User: What is the target, and where does the binder sit on it? These are the sequences.

Target: MLVTVEELGKTSLYPELIKKITRDDQEAAELQILAAESLVKSYMSKYDLDAIFGTTESEPTFKGSDVNLIKKVVKIIASYYLVRLSNPNVNIELYRADYEDAIDWLKDLQAGSVNPSLPYRPDDPDTPEDESAGDVWWGSNVKRKQNFD

Starting binder: SLLIRVRLKTKDANLLEIALSELPYAIKKNYPDDPDGKRIRKGAYEAFMKIVEALSKSYGPGVDVDFSLDQLEAIVVAIPAYIEKEANQ

Predicted starting complex, target first:
Amino acid sequence: MLVTVEELGKTSLYPELIKKITRDDQEAAELQILAAESLVKSYMSKYDLDAIFGTTESEPTFKGSDVNLIKKVVKIIASYYLVRLSNPNVNIELYRADYEDAIDWLKDLQAGSVNPSLPYRPDDPDTPEDESAGDVWWGSNVKRKQNFD
Amino acid sequence: SLLIRVRLKTKDANLLEIALSELPYAIKKNYPDDPDGKRIRKGAYEAFMKIVEALSKSYGPGVDVDFSLDQLEAIVVAIPAYIEKEANQ
Repeated sequence: MLVTVEELGKTSLYPELIKKITRDDQEAAELQILAAESLVKSYMSKYDLDAIFGTTESEPTFKGSDVNLIKKVVKIIASYYLVRLSNPNVNIELYRADYEDAIDWLKDLQAGSVNPSLPYRPDDPDTPEDESAGDVWWGSNVKRKQNFD
Repeated sequence: SLLIRVRLKTKDANLLEIALSELPYAIKKNYPDDPDGKRIRKGAYEAFMKIVEALSKSYGPGVDVDFSLDQLEAIVVAIPAYIEKEANQ
């Protein structure tokens, strides 16, 4: 998991609400964060999700500062889910508006309109496999700087 | 032992994750010692984790997820609860 219940509680507009849910049922609070992370992942298929979010067996390995953008988005979404979970008479519309802004940003990320410095997935099925074997393509040397096949 | 394969588009899987994530909390709060409630909470947690894992490995427009009958029971409970909550907000 990229975001913890403790980390979310420190940055929430309603830390008392998060404390209450965590005290009553920490597992339920963790499910909201996992749901938020899963939603964010669904917009990030071109990225190395295991490096950014970790797996069930490993912690996140990517330490670049742009991961903080992803953390912020996850926290916004998770905060909305937590307010929704508690069903309080708080102003849910402020959380929903922030949630919708976060989704809009994720759509821009998916479309390539924003490009944070995050690791791409190691296998690249979405990139054309035509790496320009060298003879057809010469102007692009990135893959074959020292090799002209 | 019986598993039923369900195909979920990514949007539907994400919505179902939200619905399943809320159900254990609601049951624990309202029916803490009910044996049916305990079965449904366990099924909801398991179904949720299966969908999360499937989506984390998928690069397509959706996923196939194999659910047990207890997990499907939790889904059947979760969907109307989510819809009713959305209608009241």

Advisor: The target is a phage Gp36 family protein from Dysgonomonas sp. Its site is mostly helical, with a nonpolar stretch formed by Leu31, Leu34, Ala35 and Leu39, a patch around Tyr81, Arg84 and Leu85, and loop residues including Asp25, Ser45 and Arg121. The 89-residue minibinder meets it mainly through three helices. All structures and binding effects here are computed, and would take experiments to confirm. Each candidate is compared with the parent sequence, meaning the best design so far.

User: Does Tyr59Asn enhance predicted binding to the target?

Advisor: No, it sharply reduces predicted binding. Tyr59, in a binder loop, rests against target Ser45 and Arg121. With asparagine, the binder cannot be placed reliably, which suggests that a short polar group is a poor substitute for the ring.

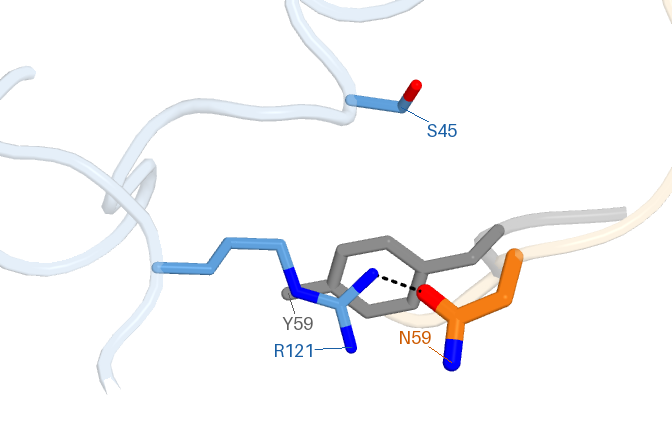
Tyr59Asn beside target Ser45 and Arg121, with the old side chain gray, the new one orange and target residues blue. Throughout, dashed lines are the polar contacts of just the one model drawn; some don't hold up in repeat predictions, and the text doesn't count them.

User: Could Glu22Arg give the binder a tighter hold?

Advisor: No, a much looser hold is expected. Glu22, on the binder's first helix, forms a salt bridge with target Arg84 and touches Leu85. The candidate has no dependable pose, plausibly because it sets one positive charge against another.

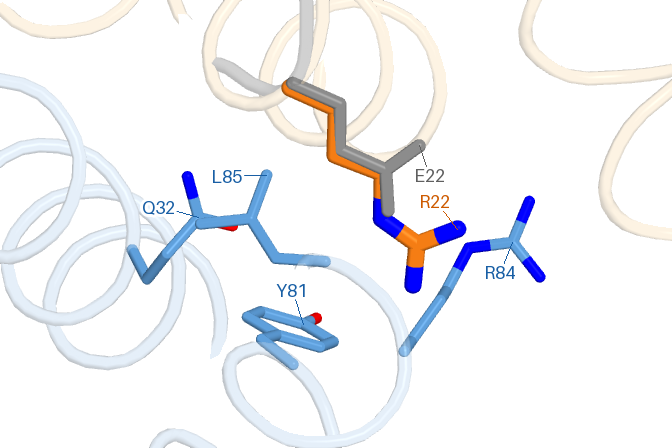
Glu22Arg overlaid on the parent pose, with target Gln32, Tyr81, Arg84 and Leu85.

User: Relative to the parent sequence, is Glu22Phe a tighter or a looser binder?

Advisor: Neither; predicted affinity is about the same. The salt bridge goes, but the ring lies against target Gln32, Tyr81, Arg84 and Leu85 in a shifted pose. That broader packing may make up for the lost charge pair. The parent sequence keeps Glu22.

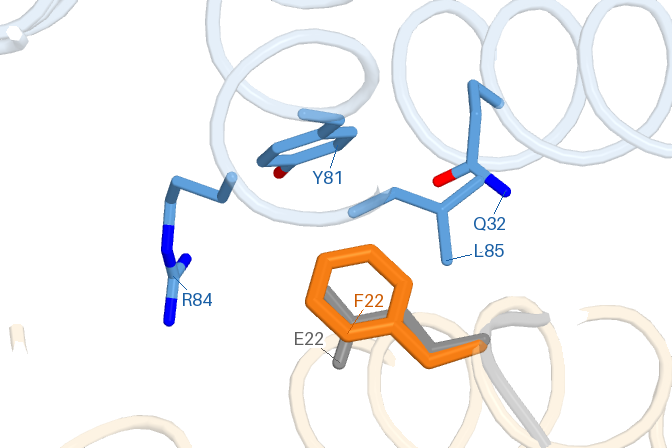
Glu22Phe in the new pose, with target Gln32, Tyr81, Arg84 and Leu85.

User: Before I put Glu86Pro on the order sheet, does it hurt binding?

Advisor: No, it is predicted to be essentially neutral. Glu86, on the binder's third helix, pairs with target Arg84, whereas proline makes no lasting contact. The binder moves and its Glu22 also loses that pairing, although a new hydrogen bond from binder Asn88 to the same arginine may partly compensate.

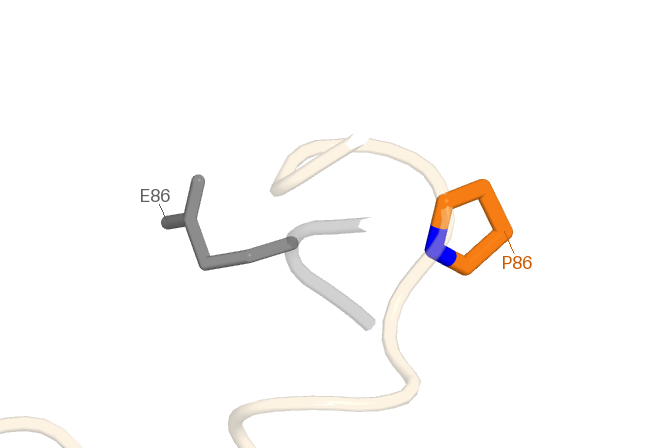
Glu86Pro in the new pose, with no target residue near enough to draw.

User: Does the Glu22Gln candidate enhance binding?

Advisor: No, it reduces computed binding. Glutamine still touches target Leu85 and hydrogen-bonds to the Tyr81 backbone, but gives up the salt bridge and packing with Arg84. This position seems to need either a negative charge or a broad ring.

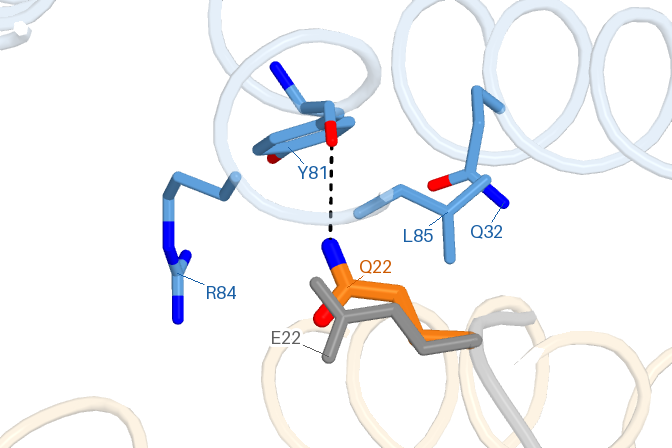
Glu22Gln with target Gln32, Tyr81, Arg84 and Leu85.

User: Could Thr10Val tighten the hold on the target?

Advisor: No, the modelled hold is looser. Valine replaces a hydroxyl with a methyl group on the binder's first helix. Both side chains only graze target Ser42, so the contacts do not explain the loss.

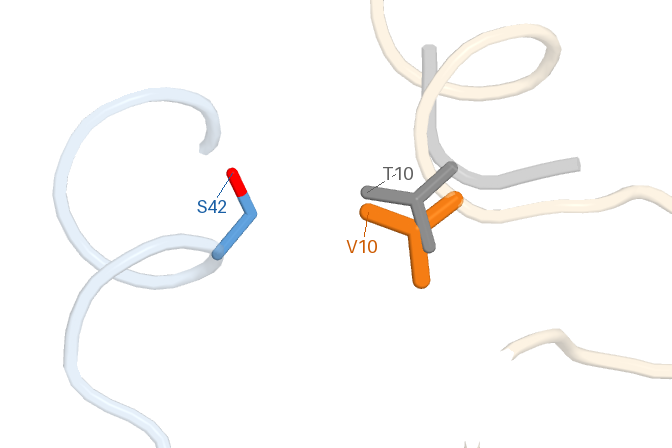
Thr10Val beside target Ser42.

User: Is Tyr45Trp tighter or looser than the parent sequence?

Advisor: Far looser, by prediction. Tyr45, on the binder's second helix, leans on target Leu31. Tryptophan yields no trustworthy arrangement of the complex, perhaps because its larger double ring does not fit there.

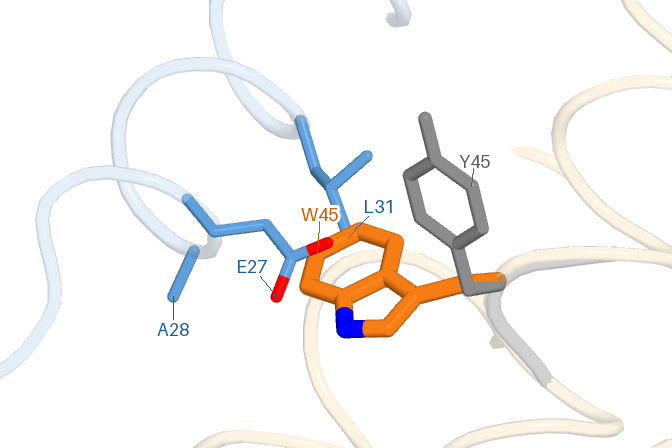
Tyr45Trp overlaid on the parent pose, with target Glu27, Ala28 and Leu31.

User: Before I order Tyr45Phe, does it hurt binding?

Advisor: Yes, predicted binding suffers badly. Phenylalanine retains the ring that meets target Leu31 in the parent, yet the binder's placement becomes uncertain. Together with the tryptophan result, this suggests that tyrosine's shape and hydroxyl both matter, though the contacts reveal no partner for that hydroxyl.

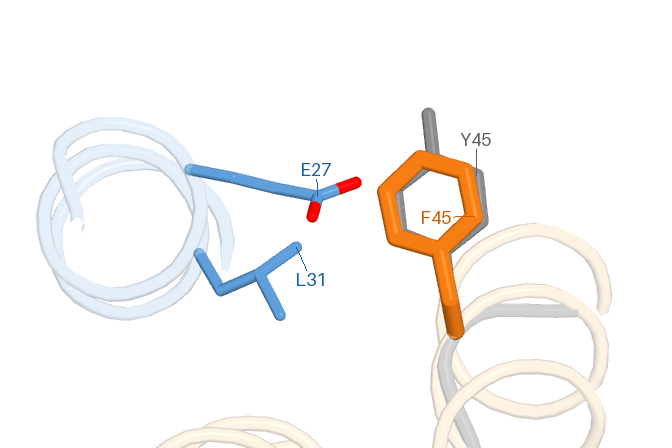
Tyr45Phe overlaid on the parent pose, with target Glu27 and Leu31.

User: Does Gln89Tyr improve binding?

Advisor: No, it is expected to weaken it. Gln89, the binder's last residue, hydrogen-bonds to target Arg84 and Arg96. Tyrosine bonds to the target's Arg84 backbone and lies against Arg84 and Pro88, which apparently does not repay the lost link to Arg96.

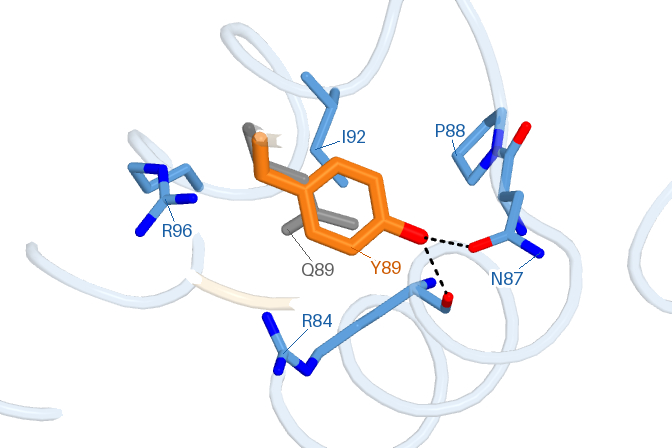
Gln89Tyr with target residues including Arg84, Pro88 and Arg96.

User: Could Glu86Tyr give a tighter hold?

Advisor: No, the computed hold is far looser. Tyrosine touches target Arg84 without a salt bridge. The pose shifts, binder Tyr82 and Lys85 stop packing against that arginine, and binder Tyr25 leaves target Asp25. Since proline drops the same charge at little cost, the bulky ring is the likelier problem.

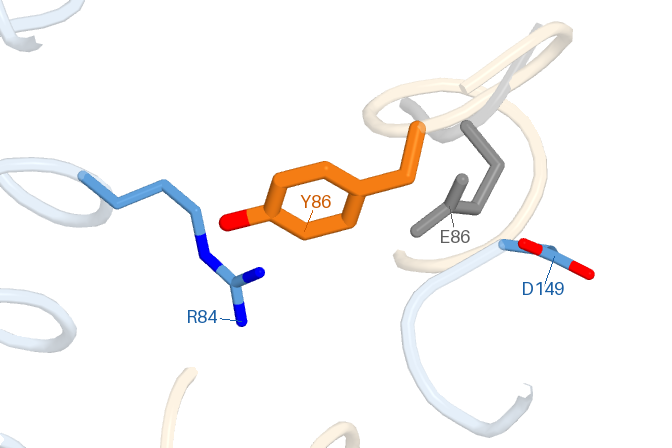
Glu86Tyr in the new pose, with target Arg84 and Asp149.

User: Compared with the parent sequence, is Tyr59Leu tighter or looser?

Advisor: Looser, in the prediction. Leucine keeps contact with target Arg121 but loses Ser45. The penalty is smaller than with asparagine, so nonpolar bulk probably does part of the job, while tyrosine spans both partners.

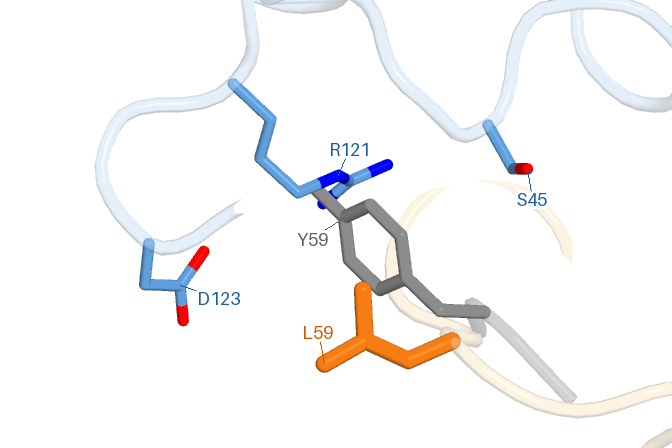
Tyr59Leu with target Ser45, Arg121 and Asp123.

User: If I put Lys85Arg on the order sheet, does binding suffer?

Advisor: No, modelled binding hardly changes. Lys85, on the binder's third helix, touches target Arg84 and hydrogen-bonds to its backbone, while the replacement arginine has no stable contact. Losing those interactions may be offset by separating two positive charges.

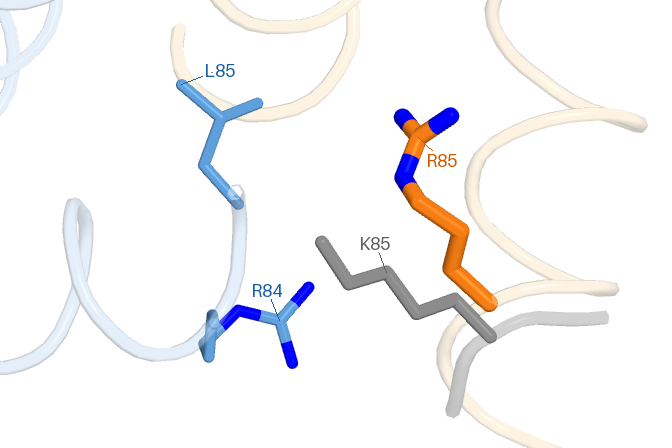
Lys85Arg with target Arg84 and Leu85.

User: Does Lys28Arg enhance binding?

Advisor: No, it greatly reduces predicted binding. Lys28, on the binder's first helix, forms a salt bridge with target Asp25, and arginine reaches both Asp25 and Glu27 as the pose shifts. These contacts look favorable and leave the drop unexplained, so an added salt bridge is no guarantee of a gain.

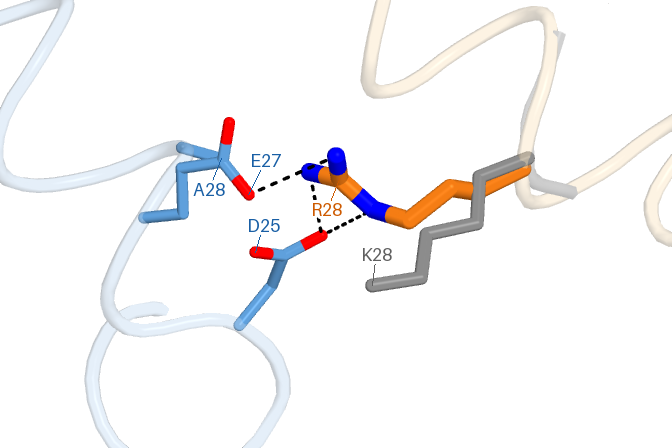
Lys28Arg in the new pose, with target Asp25, Glu27 and Ala28.

User: Could Phe48Leu give the binder a firmer hold?

Advisor: No, a much weaker hold is predicted. Phe48, on the binder's second helix, covers target Leu31, Leu34 and Ala35. With leucine, no reliable pose emerges. It is also nonpolar, but may lack the broad, flat face needed to cover this patch.

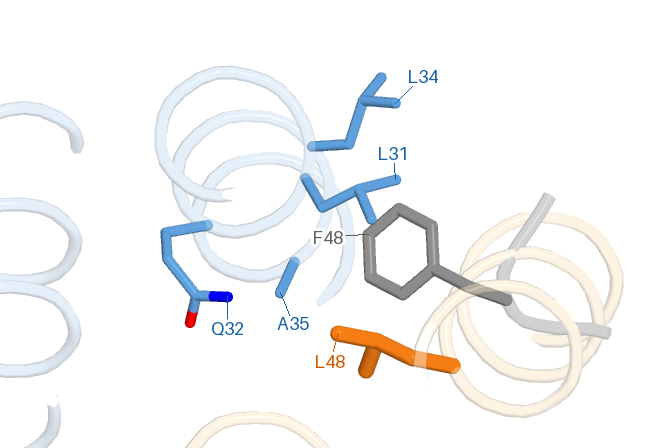
Phe48Leu with target Leu31, Gln32, Leu34 and Ala35.

User: Is Asn14Leu a tighter or a looser binder than the parent sequence?

Advisor: Tighter, by prediction, and it becomes the new parent sequence. Asn14, on the binder's first helix, touches target Leu39 and hydrogen-bonds to Ser42. Leucine gives up that bond and settles against target Ser38 and Leu39, while a shift in pose brings binder Met49 onto target Leu34. Burying nonpolar surface here seems worth more than the hydrogen bond.

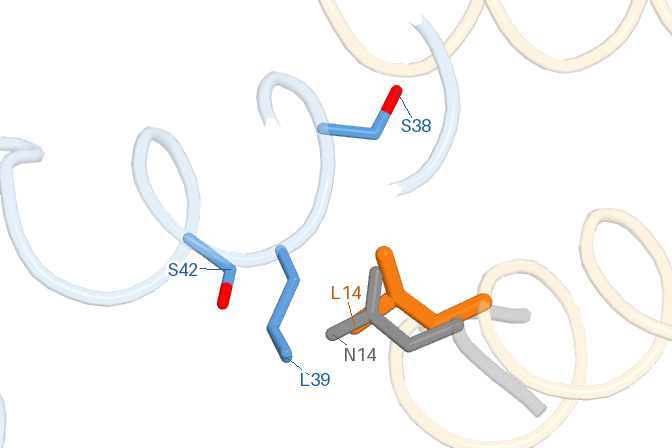
Asn14Leu with target Ser38, Leu39 and Ser42.

User: Before I order Glu86Leu on that new parent, does it hurt binding?

Advisor: No, the computed effect is about neutral, and the mutation is not kept. Leucine has no persistent target contact, and the salt bridges from binder positions 86 and 22 to target Arg84 both disappear. As with proline, the charge at position 86 appears dispensable.

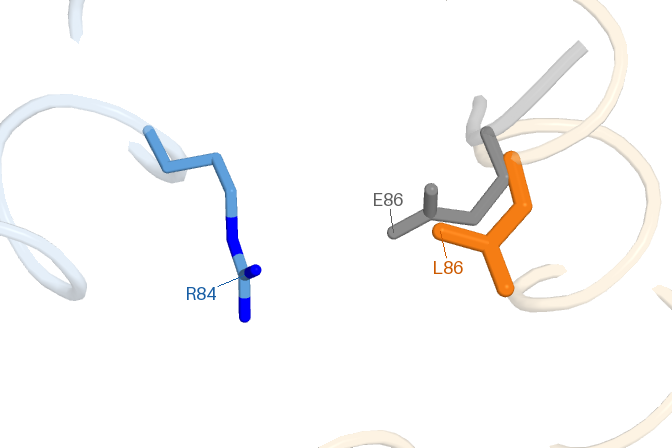
Glu86Leu beside target Arg84.

User: Does Leu14Thr enhance binding?

Advisor: No, predicted binding falls steeply. Threonine still meets target Leu39 but no longer Ser38, and binder Tyr59 loses target Ser45. A shorter, partly polar side chain probably cannot fill the space that leucine occupies, so Leu14 stays.

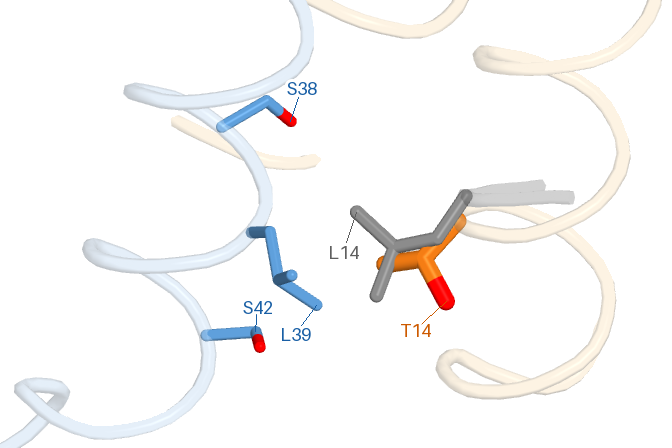
Leu14Thr with target Ser38, Leu39 and Ser42.

User: Could Pro24Ile give the binder a tighter hold?

Advisor: Yes, a tighter hold is predicted, and the mutation is carried forward. Pro24, in the binder's first helix, only brushes target Glu27 and Leu31. Isoleucine packs against that leucine in a shifted pose, although binder Phe48 loses target Ala35. The nonpolar contact probably helps, and replacing proline may also steady the helix by restoring a backbone hydrogen-bond donor.

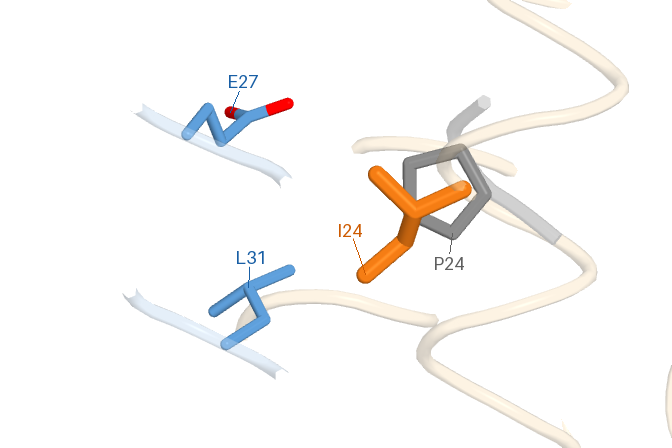
Pro24Ile in the new pose, with target Glu27 and Leu31.

User: Which candidate is best overall?

Advisor: The one carrying Asn14Leu and Pro24Ile. It is predicted to bind far better than the starting design, with a confidently modelled interface.

Final binder: SLLIRVRLKTKDALLLEIALSELIYAIKKNYPDDPDGKRIRKGAYEAFMKIVEALSKSYGPGVDVDFSLDQLEAIVVAIPAYIEKEANQ

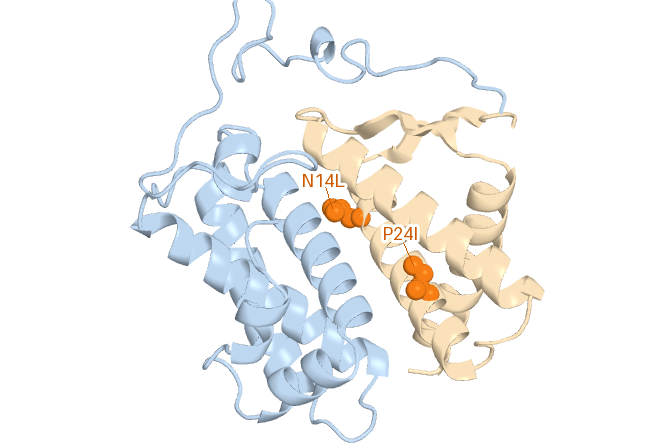
The final complex, with the target pale blue, the binder pale orange and the side chains from Asn14Leu and Pro24Ile as orange spheres.

User: What does this target want from a binder?

Advisor: The predictions favor nonpolar coverage of the target helix running from Leu31 to Leu39. Binder Leu14 sits against target Ser38 and Leu39, binder Ile24, Tyr45 and Phe48 gather around target Leu31, and binder Phe48, Met49 and Val52 cover target Leu34. They also favor keeping the binder's Tyr45 and Phe48 exactly as they are, along with Tyr59, whose ring reaches target Ser45, Leu49 and Arg121.

Among polar contacts, the favored design pairs binder Lys28 with target Asp25 and Glu27, and binder Glu22 with target Arg84, although phenylalanine at position 22 does about as well. Binder Glu17 and Ser21 hydrogen-bond to target Ser38 and Gln32, but no mutation tests them. Binder position 85 tolerates arginine, and position 86 tolerates proline or leucine.

On the binder, the predictions argue against short polar side chains at 14 or 59, leucine at 48 or 59, arginine at 22 or 28, glutamine at 22, valine at 10, other aromatic rings at 45, and tyrosine at 86 or 89.